Student: The target is an anti-sigma factor antagonist from Leptospira: MSGKERVVISLNYEVLNGDHENLRAFLNSHLEGSPSLVVLDLQEVQVLTSIALGALVAFANRLRSQGTRLETVNVSPKLLEIIKIVSLDQTLGIR

The starting design is a 93-residue minibinder: SEEELKTALEFVEVMAEIDRLGGIEELKKLVSPLLFAAFAPMAADLAMGGPVTLKDVEINLSFYTKKEQEEIKKDPAESLEKVKELAKKLAAQ

Co-folded model of the target and the binder:
Amino acid sequence: MSGKERVVISLNYEVLNGDHENLRAFLNSHLEGSPSLVVLDLQEVQVLTSIALGALVAFANRLRSQGTRLETVNVSPKLLEIIKIVSLDQTLGIR
Amino acid sequence: SEEELKTALEFVEVMAEIDRLGGIEELKKLVSPLLFAAFAPMAADLAMGGPVTLKDVEINLSFYTKKEQEEIKKDPAESLEKVKELAKKLAAQ
């Protein structure tokens, strides 16, 4: 059965800074259709906590292990600088 | 277990020291991509003076599958001496 080819996950502070189990479930719910490409959209956020960043990185690692492509878009310049400083820009597929 | 979480936290602390010394790219070469990715956000936070606790380690690991958690927790115990040696080398420069 084919699923969606491309899925966009729009992230906001409510989900990113909320309960960590809900954040994990929110991200994983987008994988039900077995997409070939997942896009994380960070247009609504300018900062990430280390816990939120850790959740996105864990999600990225899961996608890589499954052979699913990941892109992360609309990353603010300040947030991009932080992600590059910690050497996670390639992990997150920053575009 | 709490002992495994304490070992993981010690690993994060050594990673943070390496980060402060400018060695994060050398560290990436010594450890698995999974281990690095799992702890890098916390290590960066700690390197900049943020508090990182056993609970933070536990929460971060909860984002991974049980299989991944087992791999991540095993790797710190096996890699800790290597990363401590890197930290000592960088500090002596």

How does it sit?

Tutor: The structures are computed, not measured, as is each verdict on whether binding rises, falls or holds. On binder helix 3, F36, A40, P41 and A44 cover a largely nonpolar patch around target L53, G54 and V86 to L88, while D45 hydrogen-bonds to target S50. Helix 2 brings E25 and K28 to target S87. Helix 4 lays I59, S62 and F63 across target H20, R24, I51 and A55, and the following loop rests Y64 on target A58.

Student: What does F36→I/D56→G do to the binder?

Tutor: Computed binding goes far down. F36 lay against target S87 and D56 grazed target I51, but now the binder cannot be placed reliably. Isoleucine lacks the flat ring and glycine may loosen helix 4; either could be responsible.

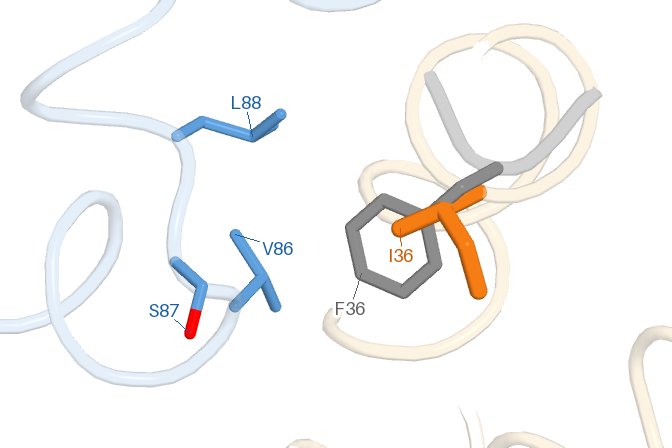
F36→I by target V86, S87 and L88, with the old side chain gray, the new one orange and target residues blue. Throughout, dashed lines are the polar contacts of just the one model drawn; the discussion ignores those that don't recur across predictions.

Student: And A44→V, in helix 3?

Tutor: It is a poorer predicted binder. Valine still meets target V86, but binder A40 loses target L88. Branching so near the backbone may nudge the helix aside.

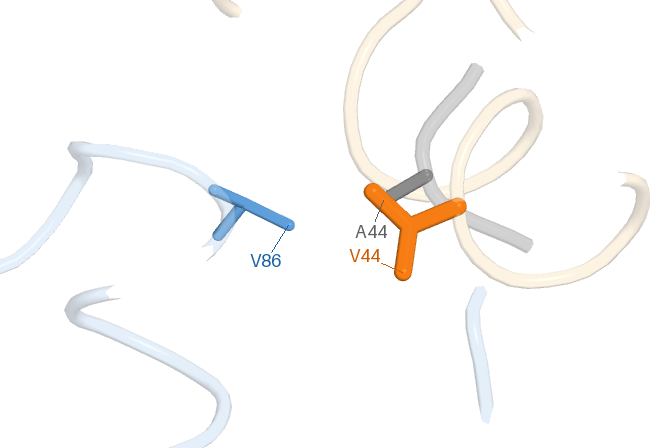
A44→V beside target V86.

Student: What about F63→W, in helix 4?

Tutor: The calculation strongly disfavors it. Phenylalanine nestled among target H20, R24, I51 and A55, whereas tryptophan yields no dependable complex. Its double ring is probably too large.

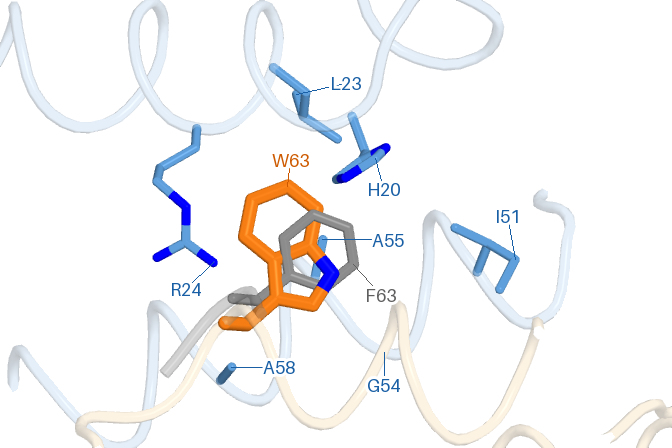
F63→W among target H20, R24, I51 and A55.

Student: And F63→H?

Tutor: This is also expected to be a much weaker binder, with no trustworthy placement. Histidine is smaller and more polar, so the site seems to need both phenylalanine's size and its hydrophobicity.

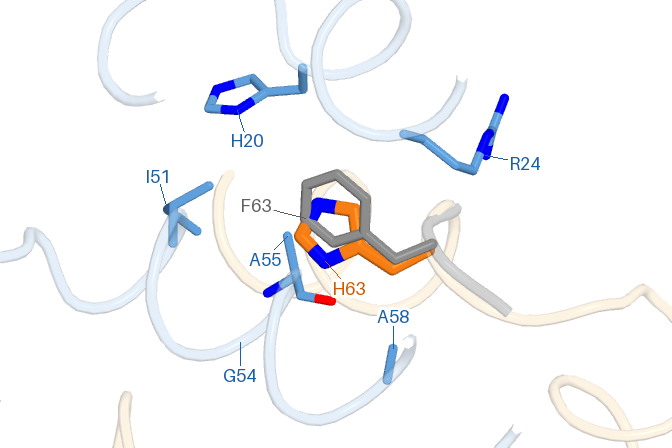
F63→H among target H20, R24, I51 and A55.

Student: How about A40→F, in helix 3?

Tutor: Computed binding falls sharply. Alanine sat against target L88, and with phenylalanine no convincing arrangement emerges. The helix likely lies too close to admit a ring.

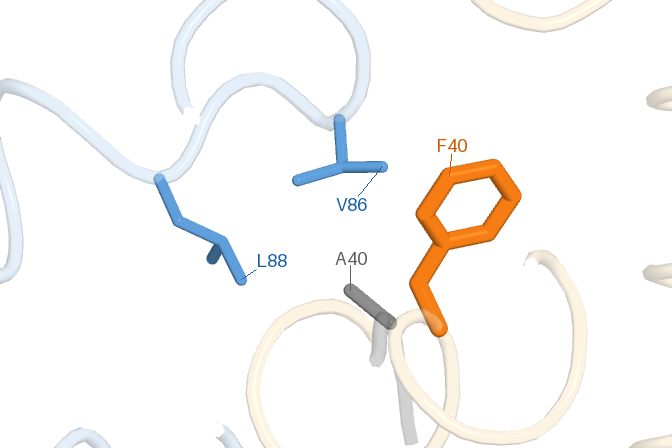
A40→F near target V86 and L88.

Student: What happens with A37→D, on the same helix?

Tutor: The modelled interface improves greatly. Alanine only skimmed target V57, N61 and L88. Aspartate rests on target V57, hydrogen-bonds to N61 and T91, and forms a salt bridge with R64. Satisfying that polar cluster apparently outweighs binder K28's lost packing against target S87. This replaces the start as the parent, the design to build on.

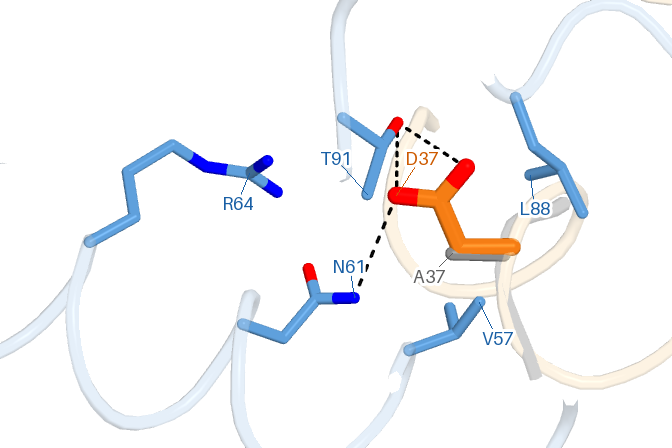
A37→D with target V57, N61, R64 and T91.

Student: How does A44→V/T65→W fare?

Tutor: Computed binding drops. Loop residue 65, previously without a lasting partner, reaches target R62 and Q66, while residue 44 stays on target V86. Valine was unfavorable alone and may be again; tryptophan's own effect is unclear.

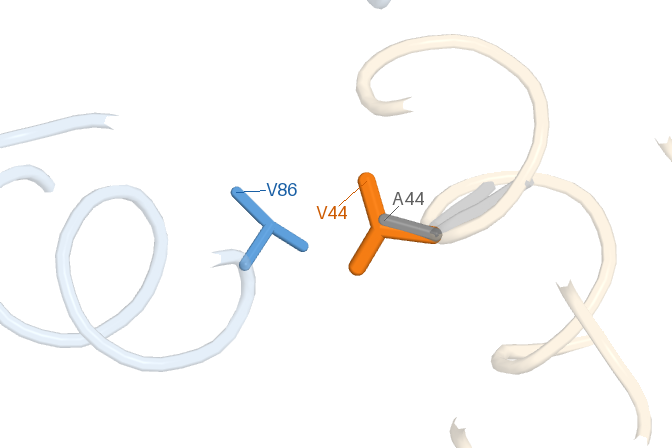
A44→V against target V86.

Student: And F39→A/D45→A, both in helix 3?

Tutor: The pair is favored by the calculation and joins the parent. Residue 39 has no persistent target contact either way. Residue 45 gives up its hydrogen bond to target S50, and binder F63 gains target G54. Perhaps partly burying aspartate's charge cost more than the bond repaid, but neither mutation is isolated.

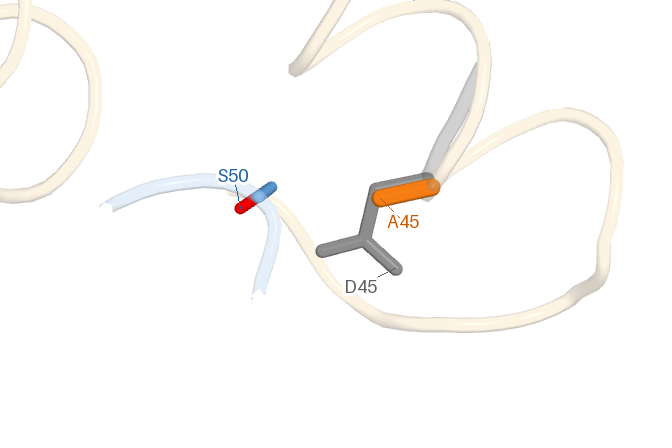
D45→A beside target S50.

Student: What about M42→S/A44→M, on that helix too?

Tutor: Predicted binding is about level, so the parent stays. Residue 42 remains off the target, while M44 extends from target V86 to S50, L53 and I82. A flexible chain may fit where valine does not, though the extra contacts bring this pair no net gain.

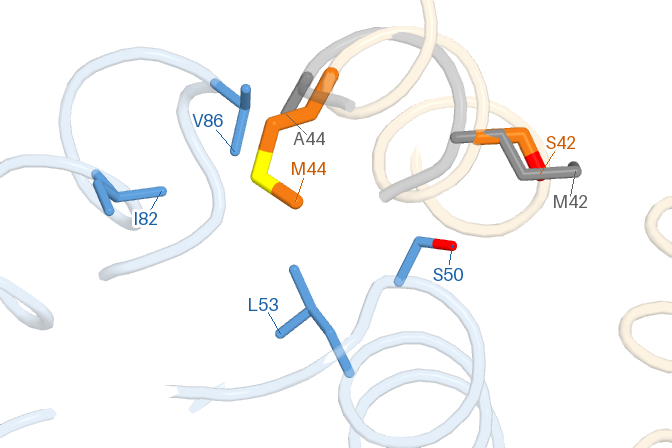
M42→S/A44→M with target S50, L53, I82 and V86.

Student: And M42→Q/D56→Y?

Tutor: That is expected to be a weaker binder. Glutamine adds hydrogen bonding to target S50, and tyrosine leans on target I51, which aspartate merely brushed. These contacts don't explain the decline.

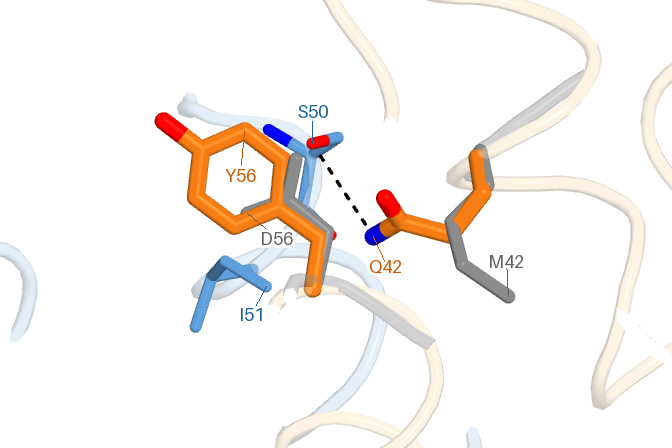
M42→Q/D56→Y by target S50 and I51.

Student: What does L34→N do, early in helix 3?

Tutor: The modelled interface deteriorates. Leucine lay against target N61, and asparagine finds no stable partner. Binder D37 and F63 pick up contacts with target N61 and R62, but these seemingly cannot replace leucine's nonpolar cover.

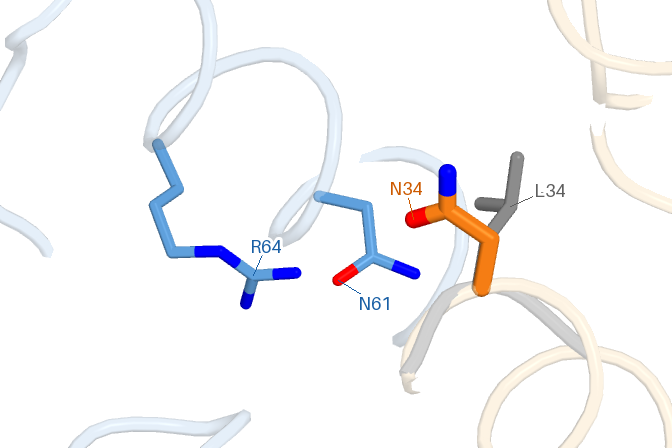
L34→N near target N61 and R64.

Student: And F36→Y?

Tutor: Computed binding is essentially unchanged, and the parent is kept. Packing against target S87 gives way to a hydrogen bond with target V86's backbone, while binder K28 trades its hydrogen bond to S87 for packing. The exchanges may cancel.

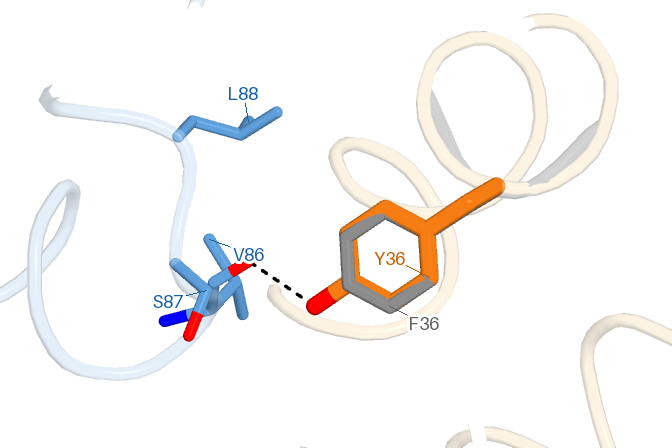
F36→Y by target V86, S87 and L88.

Student: How about A47→L, further along helix 3?

Tutor: It is a better predicted binder and becomes the parent. Alanine had no consistent contact, and leucine just reaches target I85 and V86. Binder D19, A40 and P41 also gain target I85, V86 and V57, respectively, so leucine may help its surroundings settle onto the nonpolar patch.

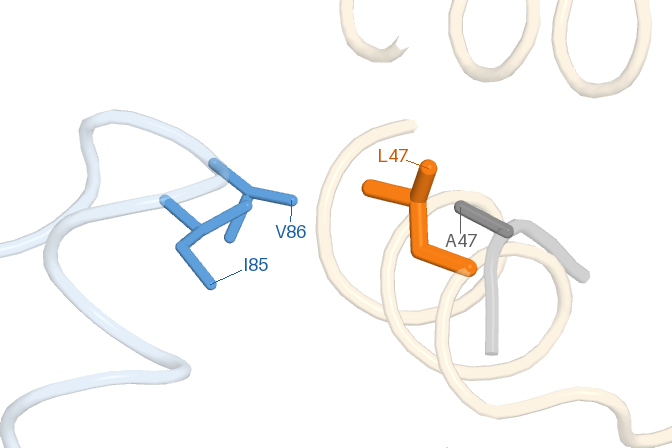
A47→L near target I85 and V86.

Student: What about Y64→I, in the loop?

Tutor: Computed binding falls steeply. Isoleucine scarcely reaches target A58, where tyrosine rested. Binder L34 loses target N61, and D37 loses its salt bridge to target R64 and hydrogen bond to T91. The ring may brace that whole region.

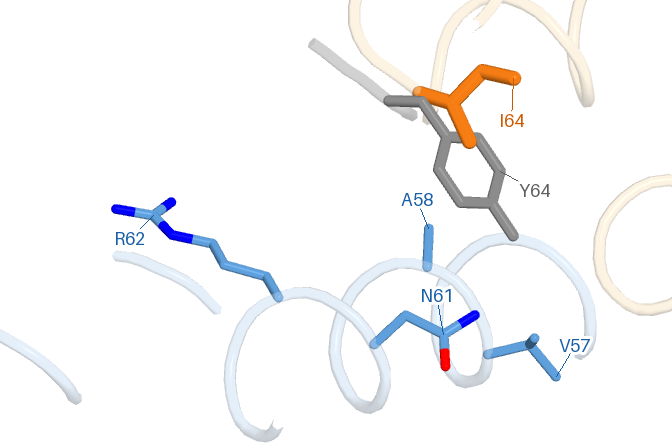
Y64→I with target V57, A58, N61 and R62.

Student: And A40→I/S62→N?

Tutor: This step is heavily disfavored by the calculation. Isoleucine retains target V86 and L88, but residue 62 loses its backbone hydrogen bond to target R24, and binder D37 parts from target T91. Crowding at 40 would fit the phenylalanine result, though either mutation could contribute.

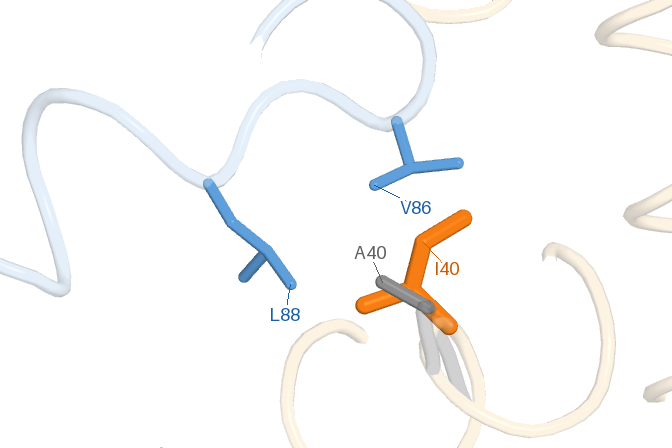
A40→I against target V86 and L88.

Student: What comes of P41→G/I59→V?

Tutor: A poorer predicted binder. Proline fitted against target L53, G54, V57 and L88, a surface glycine hardly reaches. Valine keeps target H20 and I51, but binder S62's bond to target R24 disappears. Both mutations remove nonpolar bulk, plausibly loosening the fit.

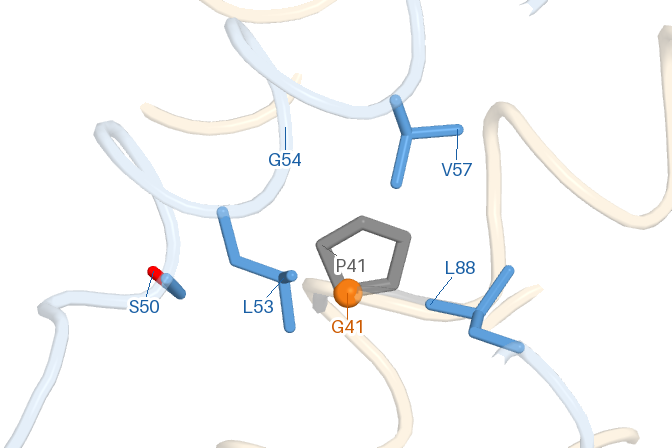
P41→G among target L53, G54, V57 and L88.

Student: And P41→Q/S62→Y?

Tutor: Expected binding is far weaker, with no reliable complex to inspect. Glutamine may be too long and polar for proline's seat, or tyrosine may disturb the backbone bond to target R24.

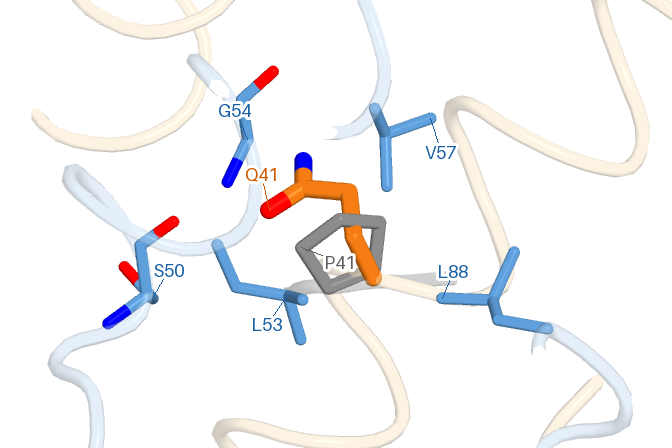
P41→Q among target L53, G54, V57 and L88.

Student: How about I24→Y/N60→D, in helices 2 and 4?

Tutor: The modelled interface deteriorates badly. Tyrosine presses on target V86 and S87, which isoleucine only grazed, while residue 60 still skims target G54. Binder E25 and K28 lose their hydrogen bonds to target S87, and D19 leaves target I85. The ring may displace helix 2, though the new charge could also matter.

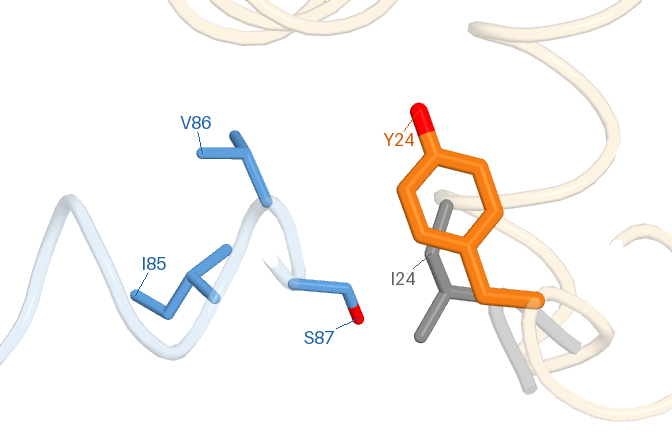
I24→Y by target I85, V86 and S87.

Student: And I24→Q/P33→V?

Tutor: It is a much poorer predicted binder. Neither new residue holds onto the target, nor did the proline. The same D19, E25 and K28 contacts vanish, although binder A45 gains target S50 and L47 gains target I82 and I85. I24, or P33 in helix 3, may help position the binder's helices.

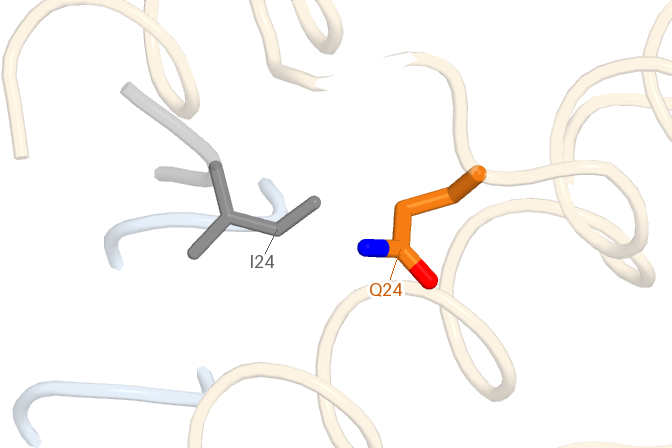
I24→Q, with the old binder laid onto the new pose.

Student: Which design ranks best overall?

Tutor: The one carrying A37→D/F39→A/D45→A/A47→L, a far better predicted binder than the start: SEEELKTALEFVEVMAEIDRLGGIEELKKLVSPLLFDAAAPMAAALLMGGPVTLKDVEINLSFYTKKEQEEIKKDPAESLEKVKELAKKLAAQ

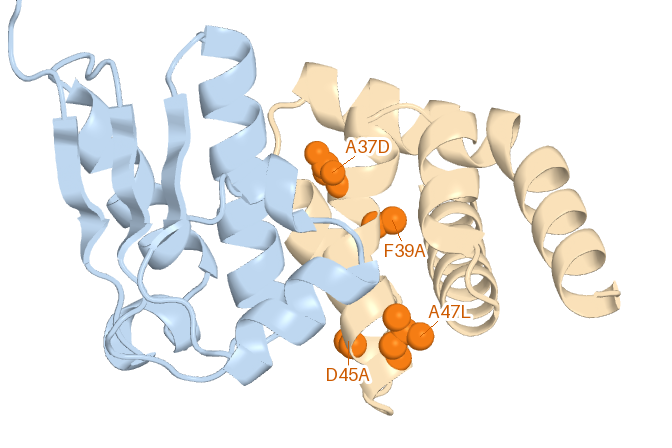
The final complex, target pale blue and binder pale orange, with side chains that differ from the start as orange spheres.

Student: So what does this target want from a binder?

Tutor: The predictions favor a close, nonpolar helix 3, with small A40, compact P41 and A44 over target L53, V57, V86 and L88, and leucine at 47 on the edge. They favor aspartate at 37 facing target N61, R64 and T91, supported by binder L34 and Y64, and phenylalanine at 63 against target H20, R24, I51 and A55. Binder position 36 accepts phenylalanine or tyrosine, and the hydrogen bonds from E25 and K28 to target S87 appear worth preserving.

The predictions argue against bulk at binder position 40, valine at 44, tryptophan or histidine at 63, asparagine at 34 and isoleucine at 64. Less certainly, since those mutations came in pairs, they discourage replacing binder I24 or P41.